The target is a bacterial PIN domain-containing protein.

Target sequence: MVNKFVDTNIFIEVFVRFGNKSDRCKALLKEAKNLQTSSFVFSEIEWVLRSAYELDKRVVVKCLKTVISSNIEIDNKMILVKAIEFYESHTVDWTDCLNIFLIKDDNVREIYSYDKGLSKFNWVKRLEP

Starting binder sequence: QRSRRSSLLRKLRKKFKKYSLIVALNLFALFLFFNGGDSSSFADASSSSGFSEEEKEEMSKEANENEEEMLRLKRELRKLQ

In silico complex, binder last:
Amino acid sequence: MVNKFVDTNIFIEVFVRFGNKSDRCKALLKEAKNLQTSSFVFSEIEWVLRSAYELDKRVVVKCLKTVISSNIEIDNKMILVKAIEFYESHTVDWTDCLNIFLIKDDNVREIYSYDKGLSKFNWVKRLEP
Amino acid sequence: QRSRRSSLLRKLRKKFKKYSLIVALNLFALFLFFNGGDSSSFADASSSSGFSEEEKEEMSKEANENEEEMLRLKRELRKLQ
């Protein structure tokens, strides 16, 4: 069985719309067989919901958790779960959460960055060139 | 020009507030859908929600109008910048 990829706009249709098109997208996700998406789509969902619709972070976190709870196959799912939980409980950017948890899984603990906000991740050492 | 910008921002805030409700309703429906092991009672949950087909159509029209107006207001705001 070959998987089909679910792109960002399908999830946006599900979360922020009503009507026949939104209902068809919801039905697609209900049948959730041989579907996959990616961690990059999670980043696009967060950005669209926060930037285009100005939804509160707590609402956006609930949307991301709903995708996690689905039957859709997701690359790096356990890393995403940990990143979402940290994002929920801390004042940090989503992309920082995802990157830092990805490198934690690779046992990388040193990061070159000028972003002093990374100090909230207490298992990494920030280095400046 | 400053008072027009302030008026547009106030109108935009009202449109954005509707999305919090729309998302909450969609998340609730999806939660029952994904985590409810009672597919046989899914129709019962829908009917007990109290929304007729006419009410659902009205909700869809209102959501569409809200999005069109939000996009219009965003365009007007960009013209002031």

All structures and binding outcomes here are predictions from modeled interfaces, not measurements.

## Round 1: Position 20

With glutamine in place of Ser20, in the binder's first helix, predicted affinity rose over that of the starting design. Serine had only grazed the target's Leu55, whereas glutamine rested against it and also reached Asp56, hydrogen bonding to its backbone. The longer side chain probably helped by bridging that gap. The binder's Phe42 also gained contact with the target's Lys26. This variant became the best design so far.

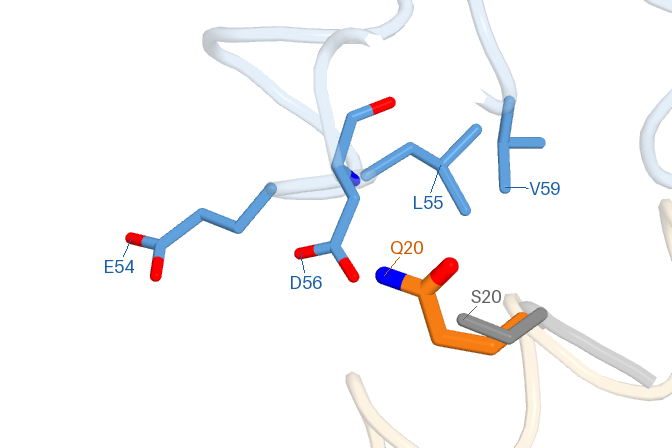
Glutamine (orange) in place of the binder's Ser20 (gray), with target residues Glu54, Leu55, Asp56 and Val59 in blue. The close-ups each come from a single predicted structure, whose polar contacts are dashed; the text follows the consensus of the predictions, so the two can differ.

## Round 2: Position 42

Taken alone, tyrosine in place of Phe42, in the second helix, was predicted to bind about as tightly as the best design so far. Phenylalanine had lain against the target's Asp23 and Lys26, while tyrosine held no lasting contact. Those contacts therefore seemed to contribute little, and Phe42 stayed.

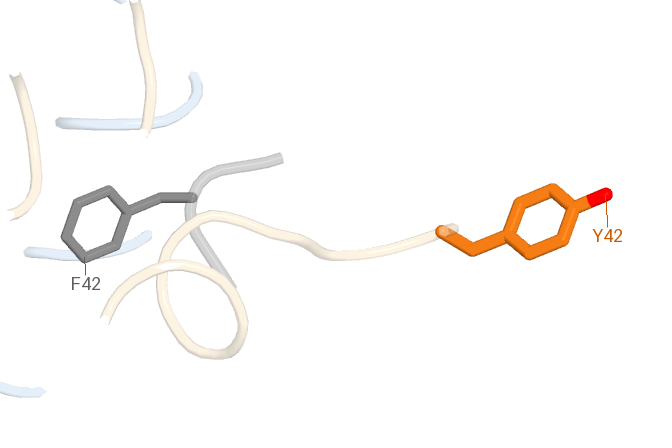
Tyrosine in place of Phe42, with the earlier binder overlaid on the new pose and no target residue near enough to draw.

## Round 3: Position 67

Histidine in place of Glu67, in the third helix, was predicted to be highly detrimental to binding. Glutamate had formed a salt bridge with the target's Arg17 and a hydrogen bond with Tyr53. Histidine touched both and hydrogen bonded to Arg17, but its mostly uncharged ring could not supply the salt bridge, the likely reason for the drop. Glu67 was retained.

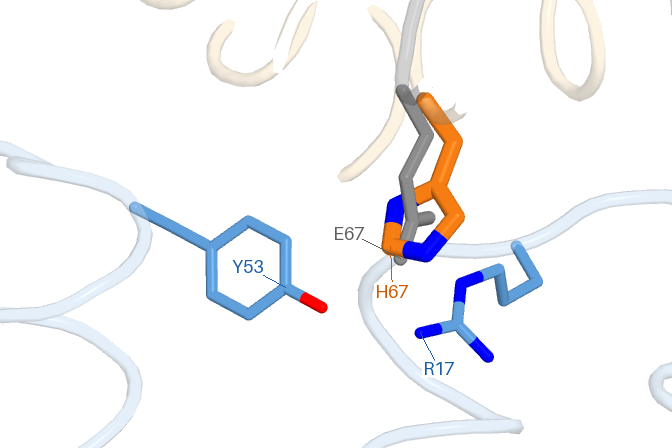
Histidine in place of Glu67, with the target's Arg17 and Tyr53.

## Round 4: Position 26

Methionine in place of Asn26, in the first helix, was a large loss for predicted binding. Asparagine had hydrogen bonded to the target's backbone at Val14, Phe15 and Arg17, and to Lys26, while nestling against Phe15 and Phe18. The variant could not be placed reliably on the target. Methionine lacks the amide that donates and accepts these bonds, which probably explained the result. Asn26 stayed.

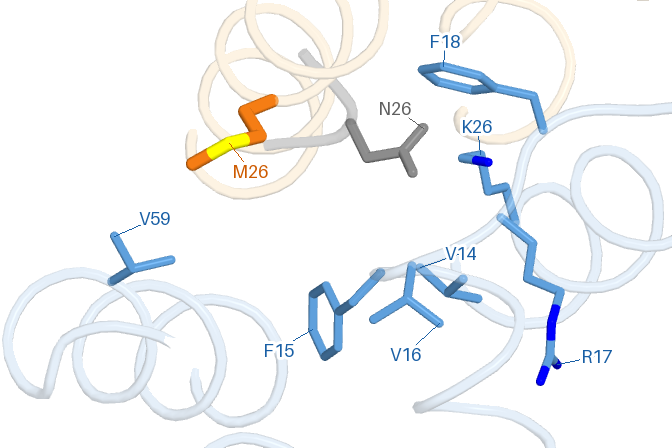
Methionine in place of Asn26, overlaid on the earlier pose, with target residues Val14 through Phe18 and Lys26.

## Round 5: Position 33

For the variant with tyrosine in place of Phe33, late in the first helix, computed affinity stayed about level. The ring still leaned on the target's Lys30 but left Ala27, and the binder's Glu67 lost its hydrogen bond to the target's Tyr53. The added hydroxyl brought no evident benefit, and the best design so far was unchanged.

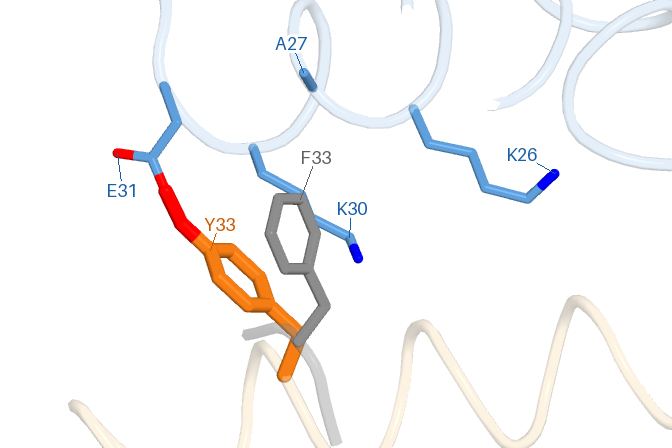
Tyrosine in place of Phe33, with the target's Lys26, Ala27, Lys30 and Glu31.

## Round 6: Positions 16 and 60

The variant with histidine in place of Phe16 and asparagine in place of Ser60 was expected to bind far less tightly. In the first helix, Phe16 had covered the target's Tyr53 and Glu54. In the third, Ser60 had sat against the target's Phe18 and hydrogen bonded to its backbone. No dependable binding arrangement emerged. A more polar ring at 16 or extra bulk at 60 could each have been responsible, and neither mutation was kept.

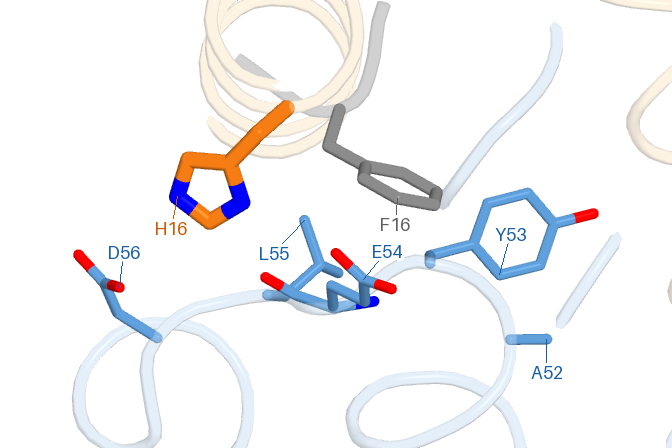
Histidine in place of Phe16, with target residues Ala52 through Asp56.

## Round 7: Positions 19 and 33

Phenylalanine in place of Tyr19, together with tyrosine in place of Phe33, both in the first helix, was predicted to benefit binding. Phe19 kept tyrosine's contacts with the target's Val16 and Tyr53, a largely nonpolar patch that may suit a ring without a hydroxyl. Tyr33 touched the target's Ala27 and Lys30, as phenylalanine had, and added a backbone hydrogen bond with Lys30. The binder's Phe34 also gained contact with the target's Thr66 and Ser69, and Glu67 settled against Tyr53.

Tyr33 alone had been neutral, which pointed to Phe19 or to the combination, but Phe19 was not tested separately. Both mutations were carried forward in the new best design so far.

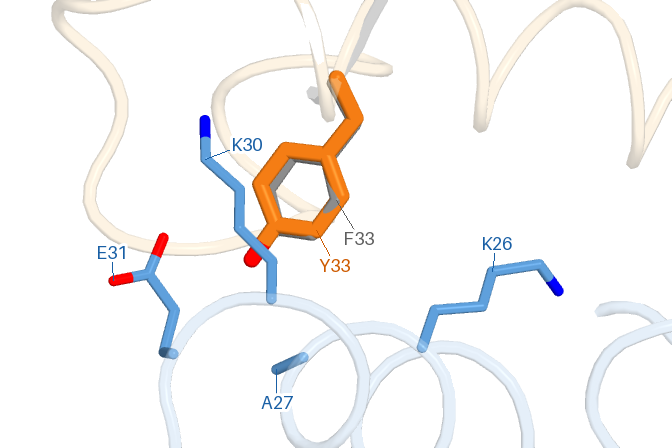
Tyrosine in place of Phe33, with the target's Lys26, Ala27, Lys30 and Glu31.

## Round 8: Positions 27 and 67

Phenylalanine in place of Leu27, with histidine in place of Glu67, was a major setback for modeled binding. Leu27, in the first helix, had fitted against the target's Phe15, Lys62 and Cys63, and Glu67 had paired with Arg17. The variant's position on the target was uncertain. Since His67 had already been costly alone, the effect of the larger ring at 27 could not be separated out. Both mutations were dropped.

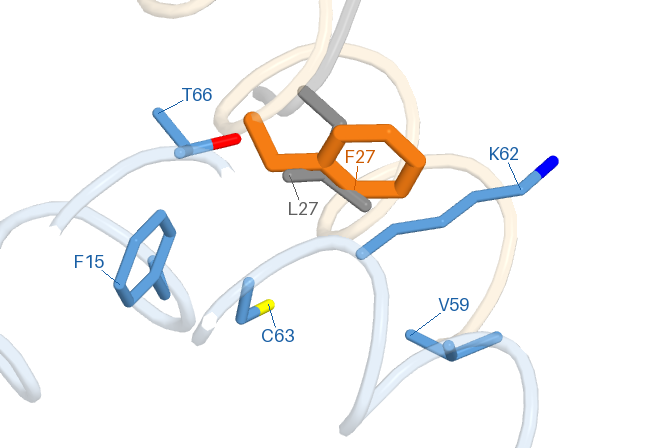
Phenylalanine in place of Leu27, with the target's Phe15, Val59, Lys62, Cys63 and Thr66.

## Round 9: Positions 16 and 68

With alanine in place of both Phe16 and Glu68, predicted affinity fell sharply. Ala16 still touched the target's Glu54 but no longer reached Tyr53. Position 68, in the third helix, had no stable target contact before or after. Other contacts shifted: the binder's Val23 left the target's Leu55, and a new salt bridge from its Lys56 to the target's Asp23 did not compensate. Losing the ring at 16 was the likelier cause, though it was not isolated. Neither mutation was kept.

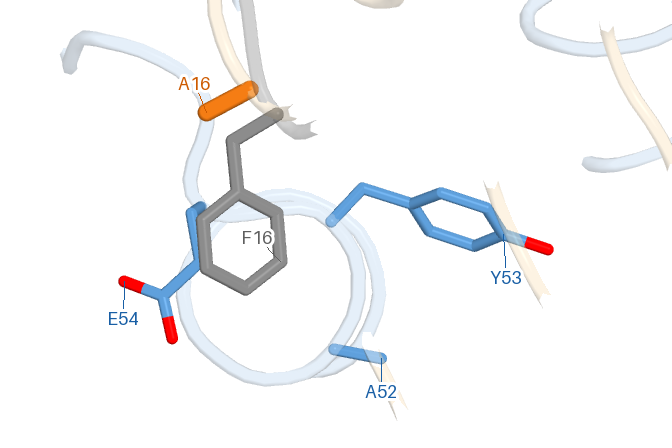
Alanine in place of Phe16, with the target's Ala52, Tyr53 and Glu54.

## Round 10: Positions 27 and 37

The variant with phenylalanine in place of Leu27 and proline in place of Gly37 was predicted to bind much more weakly. Phe27 kept the target's Lys62 and Cys63 but lost Phe15, and the binder's Asn26, Leu30 and Tyr33 each gave up some contact nearby. Position 37, in the loop after the first helix, had no persistent target contact in either form. The ring may have fitted poorly, or proline may have strained the loop. Both mutations were discarded.

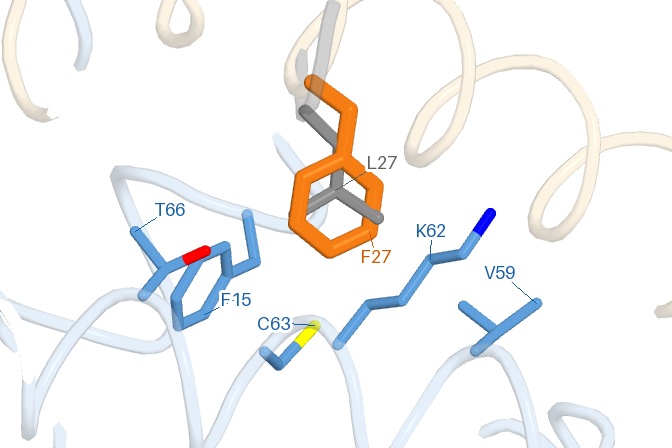
Phenylalanine in place of Leu27, with the target's Phe15, Val59, Lys62, Cys63 and Thr66.

## Round 11: Positions 60 and 67

Alanine in place of Ser60, with histidine in place of Glu67, was likely detrimental to binding by the prediction. Ala60 stayed against the target's Phe18 but had no hydroxyl to bond to its backbone. His67 hydrogen bonded to the target's Arg17 and Tyr53, without a salt bridge. Along the first helix, Phe16 lost the target's Tyr53 and Ile22 lost Val16 and Phe18, while Phe19, Asn26 and Leu30 gained contacts. The missing charge pair was again a plausible cause, and neither mutation was adopted.

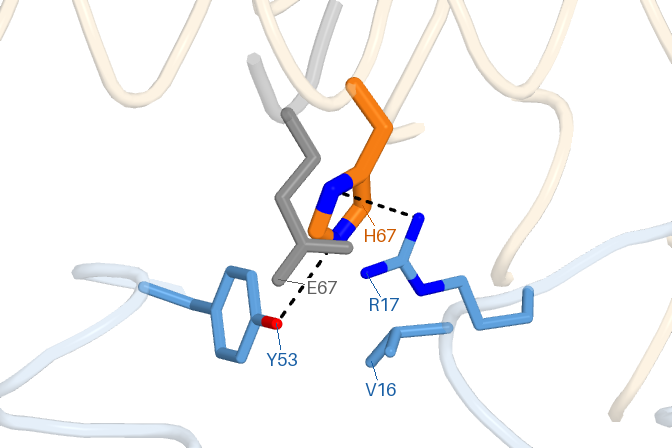
Histidine in place of Glu67, with the target's Val16, Arg17 and Tyr53.

## Round 12: Positions 64 and 67

Arginine in place of Asn64, with histidine in place of Glu67, was a severe loss for computed binding. Asn64, in the third helix, had made no regular contact with the target, and the variant yielded no trustworthy bound structure. Removing an acid and adding a base near the target's Arg17 may have turned attraction into repulsion, although Arg64's share was unknown. Both mutations were dropped.

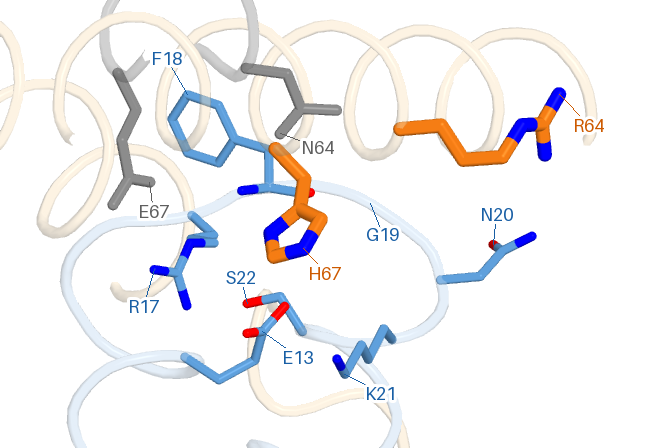
Arginine in place of Asn64 and histidine in place of Glu67, overlaid on the earlier pose, with the target's Glu13 and Arg17 through Ser22.

## Round 13: Positions 34 and 59

For the variant with serine in place of both Phe34 and Met59, modeled affinity dropped steeply. Phe34, late in the first helix, had spanned the target's Leu29, Lys30, Thr66, Ser69 and Ser70, whereas serine only brushed Lys30. Met59, in the third helix, had rested on the target's Phe18, which serine scarcely reached. Both mutations removed hydrophobic surface, so either could have driven the decline. Neither was kept.

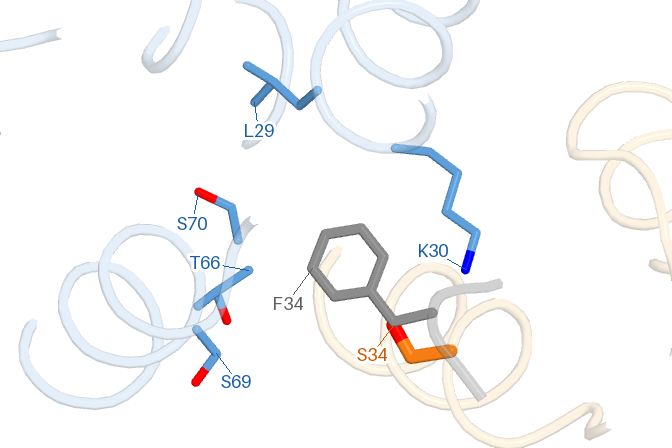
Serine in place of Phe34, with the target's Leu29, Lys30, Thr66, Ser69 and Ser70.

## Round 14: Position 67

Taken alone, histidine in place of Glu67 was expected to bind less tightly than the best design so far, a milder penalty than on the earlier design in round 3. Hydrogen bonds to the target's Arg17 and Tyr53 again stood in for the salt bridge, and the first helix shifted its contacts just as in round 11. His67 was thus enough to account for that round's decline, suggesting that Ala60 had cost little. Glu67 stayed.

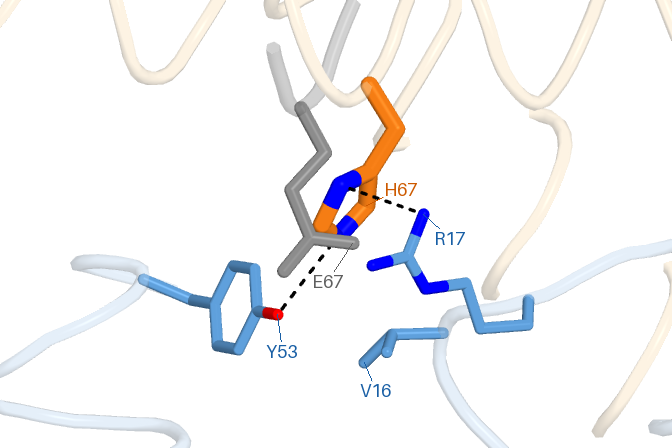
Histidine in place of Glu67, with the target's Val16, Arg17 and Tyr53.

## Round 15: Position 39

Glycine in place of Ser39, in the loop after the first helix, was predicted to be roughly neutral for binding. Serine had only skimmed the target's Lys30 and Glu31, and glycine made no lasting contact. There was apparently little to lose here, and Ser39 remained.

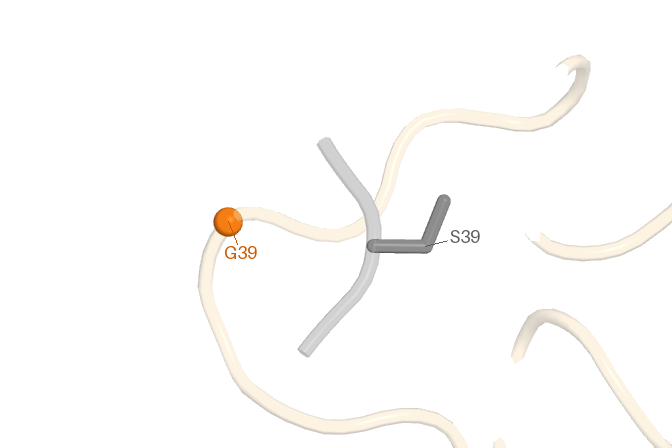
Glycine in place of Ser39, with the earlier binder overlaid on the new pose and no target residue near enough to draw.

## Round 16: Positions 23 and 42

Lysine in place of Val23, with leucine in place of Phe42, was a heavy loss for predicted binding. Val23, in the first helix, had tucked among the target's Val16, Leu55 and Val59, while Phe42 had touched Asp23 and Lys26. The variant could not be positioned with confidence. Because the contacts at 42 had seemed dispensable in round 2, a charge forced into the hydrophobic site at 23 was the more probable cause. Neither mutation was kept.

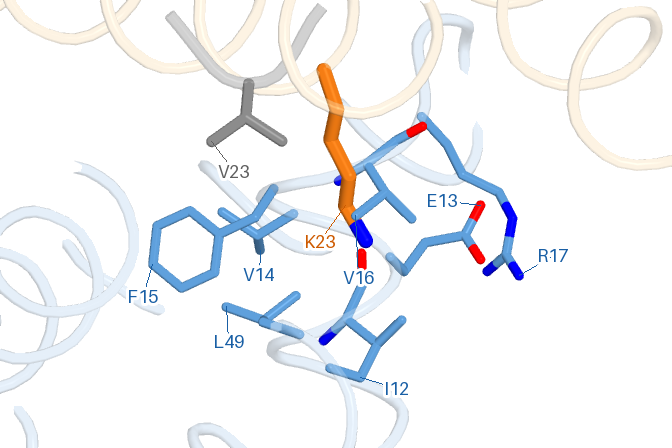
Lysine in place of Val23, overlaid on the earlier pose, with target residues Ile12 through Arg17 and Leu49.

## The resulting design

The best design overall came from round 7 and was predicted to bind far better than the start. It carried phenylalanine in place of Tyr19, glutamine in place of Ser20 and tyrosine in place of Phe33, and its interface was modeled with confidence.

Final binder sequence: QRSRRSSLLRKLRKKFKKFQLIVALNLFALFLYFNGGDSSSFADASSSSGFSEEEKEEMSKEANENEEEMLRLKRELRKLQ

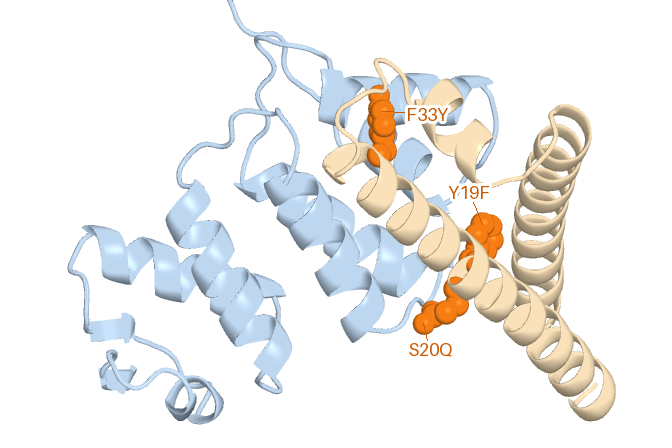
The final complex, with the target in pale blue, the binder in pale orange and the side chains that differ from the start as orange spheres.

## What the predictions favored

The binder's first helix carried most of the interface. The predictions favored aromatic rings at 16 and 19 against the target's Tyr53, compact hydrophobic residues at 23 by Val16, Leu55 and Val59 and at 27 by Phe15, and a large ring at 34 between Leu29 and Ser70. The binder's Ile22, Leu25 and Met59 covered the target's Phe18. These hydrophobic preferences rested on paired mutations or on contacts alone.

The clearest evidence concerned polar positions: an asparagine at 26 to bond with the target's backbone, a glutamate at 67 to pair with its Arg17, and a glutamine at 20 long enough to reach Leu55 and Asp56. Positions 33, 39 and 42 tolerated the single changes tried, and 60 appeared to accept alanine.

The predictions argued against removing the amide at 26 or the negative charge at 67 and, less directly, against adding charge at 23, enlarging 27, or shrinking the hydrophobic side chains at 16, 34 and 59.